# Changing a minibinder against thioredoxin trx1

The target is thioredoxin trx1 from Chaetothyriales.

Target sequence: MGVHNLAEYVKYHQQKLRDEQARSSPTSTPSTPKSTPTKRKNNVNKLHSMTSYKTSVVEGSGDKIVVIDFFATWCGPCKVIAPAIVKMSDEEPYSEKVSFYKIDVDEAPDVAQELGIRAMPTFAIFKNGQKIDEVVGANERALRSKIDAAL

Starting binder sequence: DDYTVEIIVFDSLEELEKYLKKYKGKSSLYELIDEDGNELYFNVGKGAVRDSDGRYSDISAIKRNNKFYLMIIEAKTPEIYSELWDEFLKIQ

Here is the predicted structure of the unmutated complex.
Amino acid sequence: MGVHNLAEYVKYHQQKLRDEQARSSPTSTPSTPKSTPTKRKNNVNKLHSMTSYKTSVVEGSGDKIVVIDFFATWCGPCKVIAPAIVKMSDEEPYSEKVSFYKIDVDEAPDVAQELGIRAMPTFAIFKNGQKIDEVVGANERALRSKIDAAL
Amino acid sequence: DDYTVEIIVFDSLEELEKYLKKYKGKSSLYELIDEDGNELYFNVGKGAVRDSDGRYSDISAIKRNNKFYLMIIEAKTPEIYSELWDEFLKIQ
Repeated sequence: MGVHNLAEYVKYHQQKLRDEQARSSPTSTPSTPKSTPTKRKNNVNKLHSMTSYKTSVVEGSGDKIVVIDFFATWCGPCKVIAPAIVKMSDEEPYSEKVSFYKIDVDEAPDVAQELGIRAMPTFAIFKNGQKIDEVVGANERALRSKIDAAL
Repeated sequence: DDYTVEIIVFDSLEELEKYLKKYKGKSSLYELIDEDGNELYFNVGKGAVRDSDGRYSDISAIKRNNKFYLMIIEAKTPEIYSELWDEFLKIQ
């Protein structure tokens, strides 16, 4: 096995992207609406701050297991697993027994730092306001296994 | 440099796993099939990493045409990382 010329192809594309960013206005156009169903309830709620994390996860979880998806918008594996997490959040018994949240580590770096999040995605699992486990990486099977063990 | 990228092609998952064990000290892979049907492979216990130097790294593989393409990337910015990742998904 060897290295292909794909490195040159990727290098060319990266240079082209930088040239376009240098010319174009800083006006973002990421407002492409998802065609995926915003019509169904999304049971994965985004938390934006240390305060909302503490209120919802540490203090307000009741008797539910809490799962926090720590993600970043640049993270390829995060994008890959996100739809599976949404589907999981609607499945029994998780829909009844688990509260799903997500936190963008670039929006709330203080929460990520407090919990020692170094790789994305990381799923932190809480019970009774305390972190009891985690899954590092886009590993749905491991996440299900650890949630099941905590229920 | 702004980034490094290495693409290595294997004829089987077993050969890919042997390379990762020998080169990176890790051996377990798991598969995730994304919404577009891409067959992706990730190391157990790994994710996309922003290291202490602020660099963005990932090790992932994709199955295409009965071969396994391992990508090892390190990039200075999240934009560069994201572009490399998106191009990796386009391997034919």

All structures and binding outcomes here are computed rather than measured.

## I7N/A48E/I80K

What happens when three nonpolar binder residues turn polar?

Prediction: The mutant is strongly disfavored against the starting design, our template. Binder I7 normally touches target L6, while loop residue A48 rests against target W74 and C75 and hydrogen-bonds to M120, backbone to backbone. No reliable pose emerges, perhaps because glutamate suits that nonpolar spot poorly.

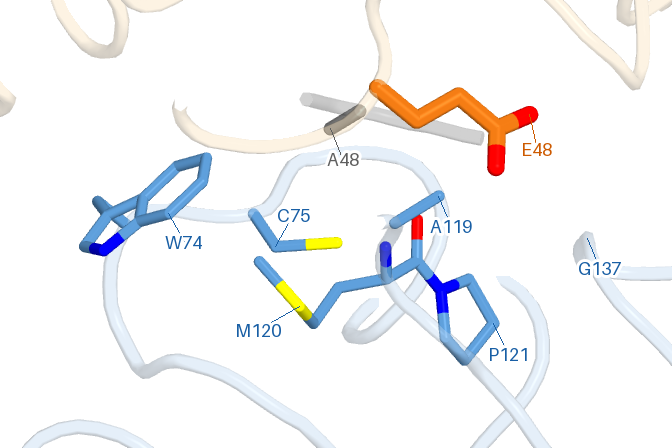
A48E overlaid on the template's pose near W74, C75 and M120, with the old side chain gray, the new one orange and target residues blue. In every panel, a dashed line is a polar contact in that particular model; the text counts only contacts that most of the models share.

## V5I/A48Y/L84G

How does tyrosine at 48 fare alongside strand and helix changes?

Prediction: Predicted affinity is far lower, and the binder cannot be placed with confidence. Tyrosine may crowd target W74 and C75, though glycine could also weaken the binder's second helix.

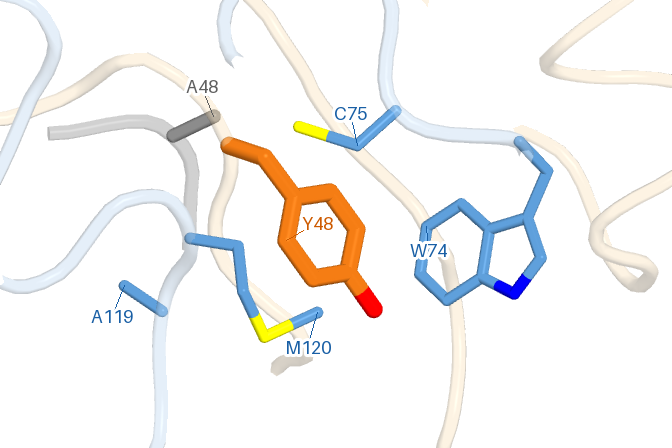
A48Y beside target W74, C75 and M120.

## I7F/I91S

What about a ring on the first strand and serine near the C-terminus?

Prediction: The pair is expected to hurt. Binder F7 reaches target Y9 and L17 as well as L6, and S91 grazes Y9 in a shifted pose. The added contacts don't explain the decline.

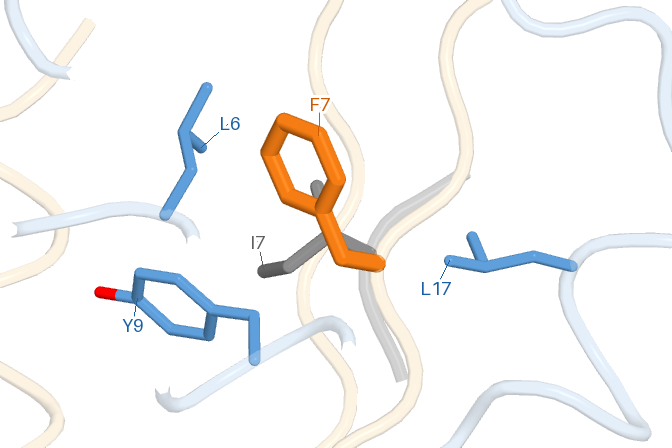
I7F near target L6, Y9 and L17, with the old binder overlaid on the new pose.

## L40K/A48H/P78A

What if three interface residues change together?

Prediction: The calculation strongly disfavors this mutant and finds no dependable pose. In the template, binder L40 covers target V80, and A48 and P78 meet W74. Any of the changes could disturb this nonpolar packing.

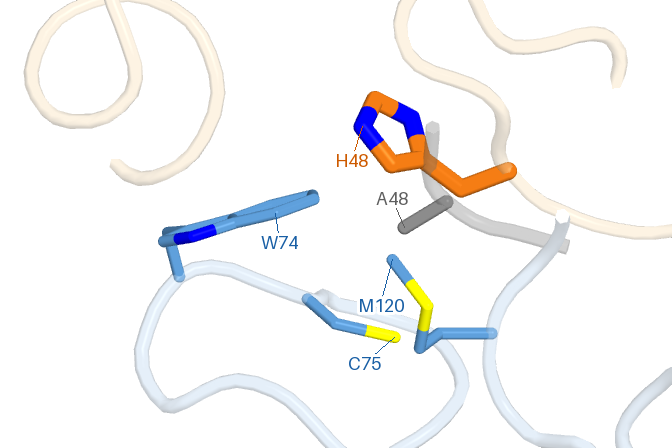
A48H beside target W74, C75 and M120.

## Y3D/L32Y/G47F

How do rings at 32 and 47 fare, with aspartate near the N-terminus?

Prediction: The combination is predicted to be highly deleterious. Binder Y32 keeps leucine's contacts with target V80 and I81, and F47 settles against M120, P121 and G137. But binder A48 loses its hydrogen bond to M120, and V49 leaves target A119, suggesting that bulk at 47 displaces the loop.

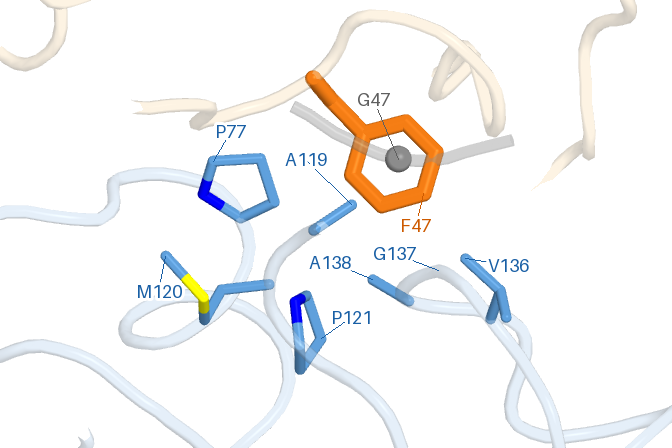
G47F among target M120, P121 and G137.

## V5I/A48K/D58S

What does lysine at 48 do, joined by two strand changes?

Prediction: Predicted affinity falls sharply. Binder K48 only brushes target A119 and M120, giving up alanine's packing and hydrogen bond, and S58 loses a faint contact with target P77. A long, charged side chain seems a poor fit at 48.

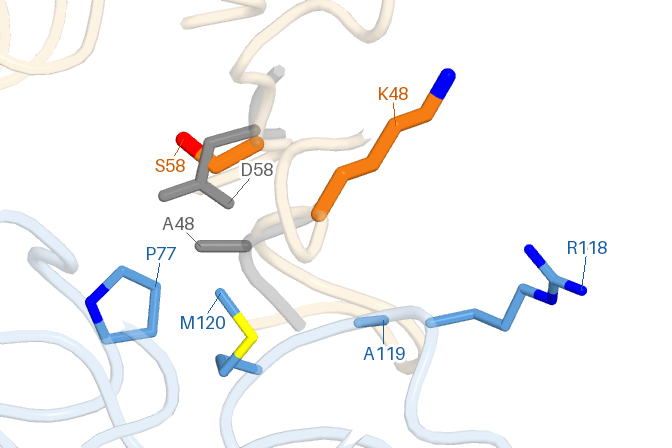
A48K and D58S near target P77, A119 and M120, with the old binder overlaid on the new pose.

## D34F/A48S/E79K

How does serine at 48 fare when two acidic residues are also replaced?

Prediction: These changes are expected to hurt badly. Binder S48 preserves alanine's contacts, but F34 lacks aspartate's packing against target V80. Binder E35, L40 and F42 also come away from target P83, V80 and P77, so the damage may lie mainly along that target helix.

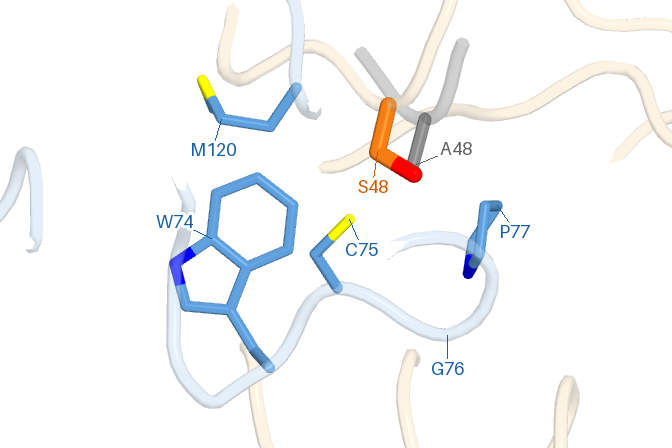
A48S beside target W74, C75 and M120.

## F10M/L32F/G47L

What about larger side chains at 32 and 47, plus methionine at 10?

Prediction: This mutant is disfavored. Binder F32 adds target A84 and E140 to leucine's contacts, and L47 lies against M120 and G137. However, binder A48 lets go of target W74, again suggesting that filling position 47 unsettles its neighbor.

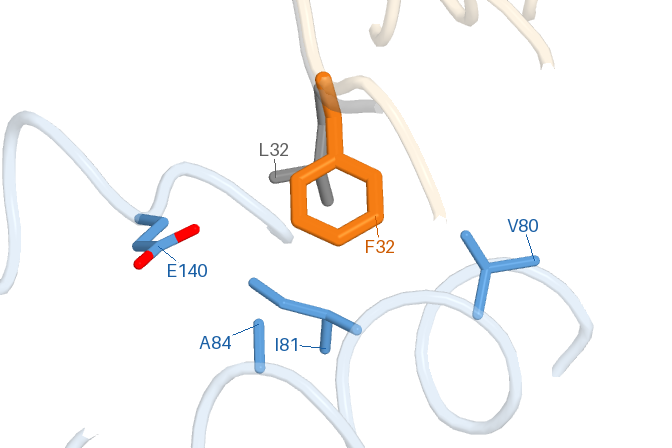
L32F among target V80, I81, A84 and E140, with the old binder overlaid on the new pose.

## A48V/I73V

What do valines at 48 and on the sixth strand do?

Prediction: Predicted affinity is higher, and this mutant becomes the template. Binder V48 retains alanine's contacts and also reaches target P77. As the pose shifts, binder R50 gains a backbone hydrogen bond with target R118. Valine plausibly fills the nonpolar spot without crowding it, although I73V, away from the interface, may contribute.

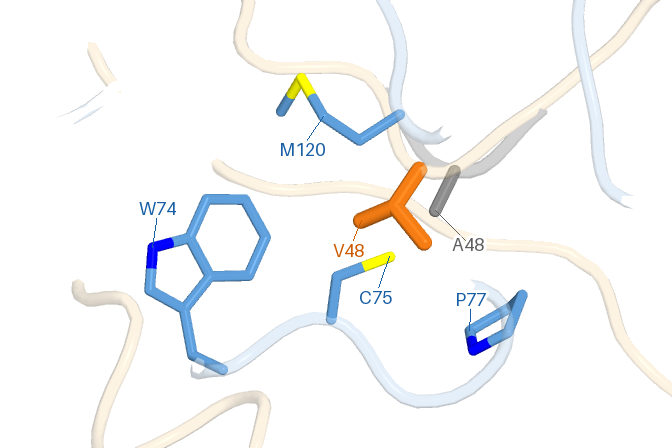
A48V against target W74, C75, P77 and M120.

## K46N/W85Y/E87L

What follows from changing the loop and second helix together?

Prediction: The trio is predicted to be deleterious. Binder Y85 still covers target G76 and P77, but N46 lacks lysine's backbone hydrogen bond with G137. Binder Y30 and L32 also lose target R141 and A138, suggesting a looser hold on that stretch.

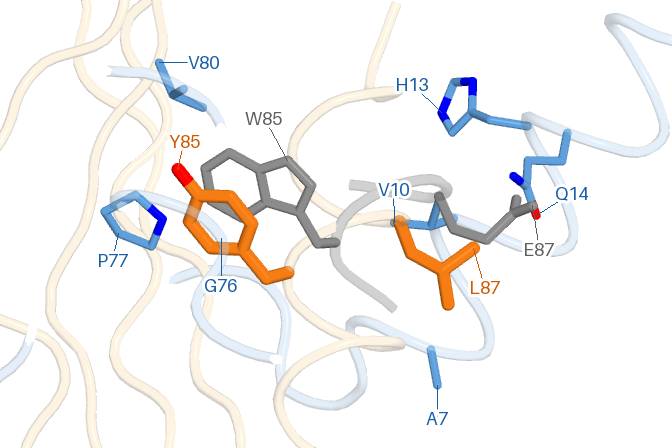
E87L and W85Y near target H13, G76 and P77.

## G45Y/G47S/E83L

What if two loop glycines gain side chains and helix position 83 turns nonpolar?

Prediction: The calculation disfavors this by a wide margin. Binder L83 packs against target L17, but Y45 loses glycine's light touch on V136, and binder R50 loses a salt bridge to target D106. The loop may need glycine's flexibility.

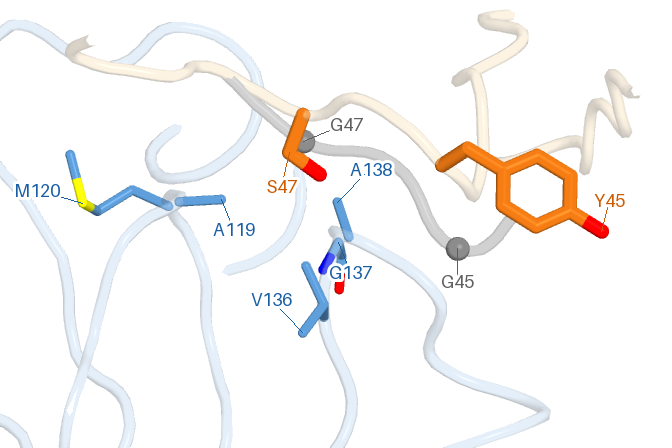
G47S and G45Y near target M120, V136 and G137.

## V48S/V49D

How do polar replacements for two adjacent valines fare?

Prediction: Predicted affinity is much lower. Binder D49 forms a salt bridge with target R118, but S48 no longer reaches P77, and binder D34 leaves target V80. The charge pair apparently cannot make up for lost packing.

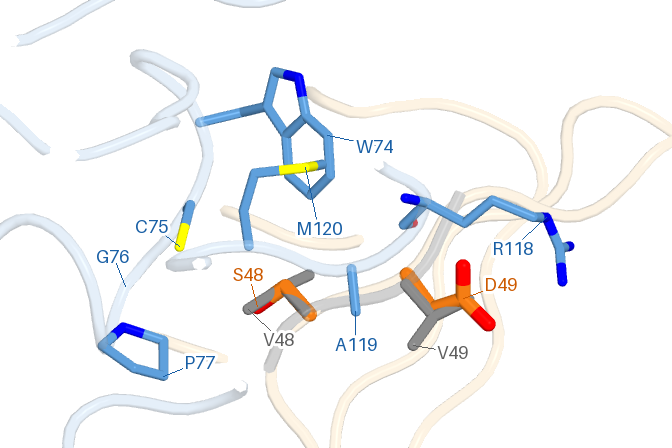
V48S and V49D near target W74, P77 and R118, with the old binder overlaid on the new pose.

## V49F/D58Q

What about larger side chains on the fourth and fifth strands?

Prediction: The pair is expected to hurt considerably. Binder F49 and Q58 turn glancing contacts with target R118 and P77 into firmer packing. Yet binder Y30 loses target E140 and R141, including its hydrogen bond, which may outweigh those gains.

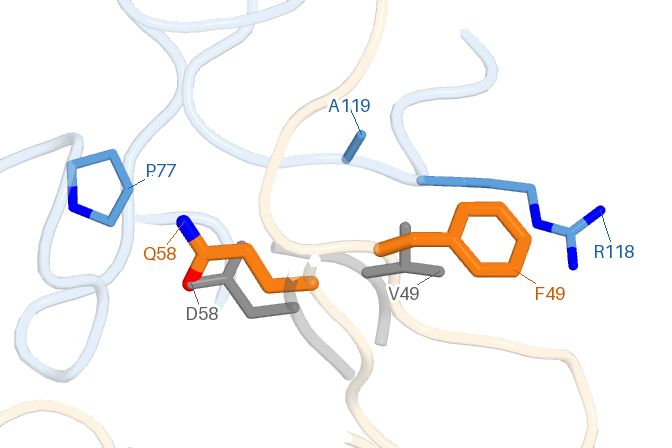
V49F and D58Q beside target R118 and P77.

## K46M/G47F/W85N

What happens with a more hydrophobic loop and a polar residue at 85?

Prediction: The mutant is heavily disfavored, with no trustworthy pose. Binder N85 removes the ring that covers target G76 and P77, while F47 may crowd the loop near M120. Their effects cannot be separated.

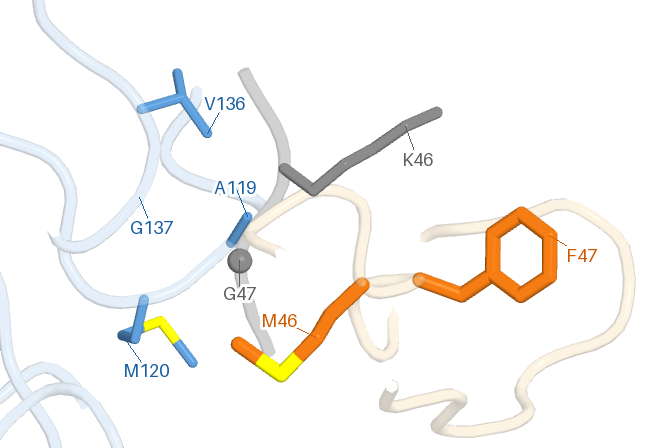
G47F and K46M overlaid on the template's pose near target M120, V136 and G137.

## E6K/E31R/D51L

What does replacing three acidic strand residues do?

Prediction: The changes are predicted to be beneficial and join the template. None of these binder positions touches the target steadily before or after, and binder R50 loses its links to target D106 and R118. The contacts don't explain the gain; a less negative charge is one possibility.

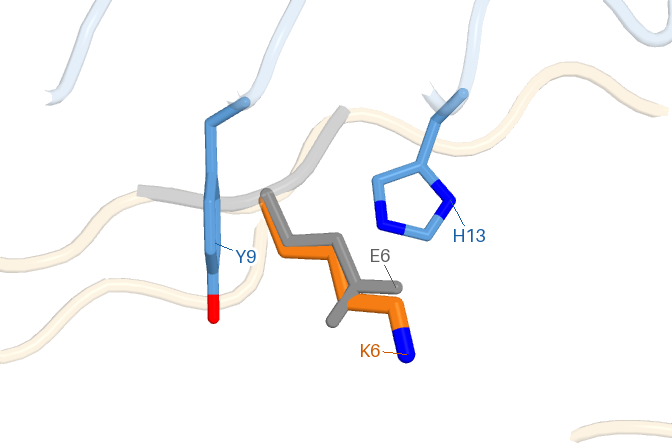
E6K near target Y9 and H13, with the old binder overlaid on the new pose.

## L16A/N43V/V44P

How does a loop proline fare alongside changes in the loop and first helix?

Prediction: The calculation favors this mutant, making it the template. Binder P44 grazes target V136 as well as N139, while A16 and V43 make no steady contact. Binder R50 regains its backbone hydrogen bond with target R118 as K46 loses its own with G137. Proline may help set the loop's shape, but it is not tested alone.

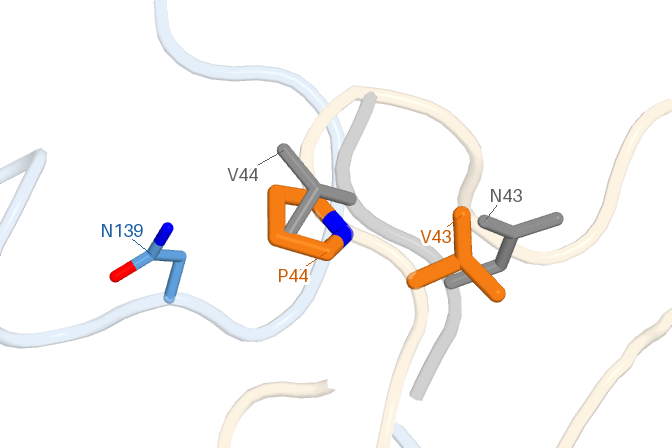
V44P and N43V near target N139.

## L32M/Y56D/E87L

What if three contact residues on the sheet and second helix change?

Prediction: The set is predicted to be roughly neutral, so the template stays. Binder M32 keeps target I81 and A138 but loses V80, D56 meets W74 as tyrosine did, and L87 loses glutamate's contact with L6. New packing of binder V48 and Y81 against target C75 may compensate.

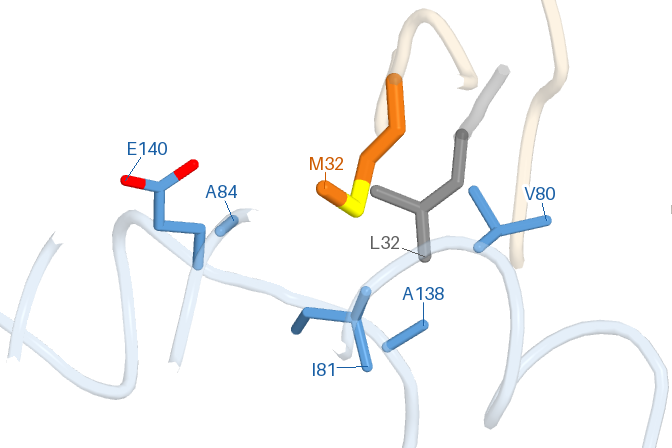
L32M near target V80, I81 and A138.

## What this target wants

The best design carries E6K/L16A/E31R/N43V/V44P/A48V/D51L/I73V. Its predicted binding is far better than the starting design's, with a confidently modelled interface.

Final sequence: DDYTVKIIVFDSLEEAEKYLKKYKGKSSLYRLIDEDGNELYFVPGKGVVRLSDGRYSDISAIKRNNKFYLMIVEAKTPEIYSELWDEFLKIQ

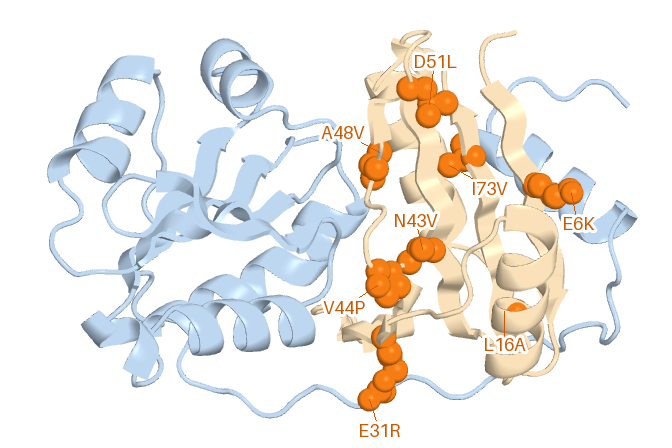
The final complex, with the target pale blue, the binder pale orange and changed side chains as orange spheres.

The predictions favor a compact nonpolar side chain at binder position 48, ideally valine, against target W74 and P77, with its backbone bonded to M120. Every mutant with a charged, aromatic or serine residue there fares much worse, though each carries other changes.

They also favor keeping nonpolar cover on the surrounding surface: binder L32, L40 and F42 on target V80, W85 on G76 and P77, and P78 and Y81 around W74. Binder Y30 holds target R141, while G45 and R50 make backbone hydrogen bonds with target V136 and R118. Positions 32 and 56 appear to allow some variation.

The calculations argue against replacing the binder's glycines at 45 and 47, or adding bulky contacts that cost existing packing and hydrogen bonds.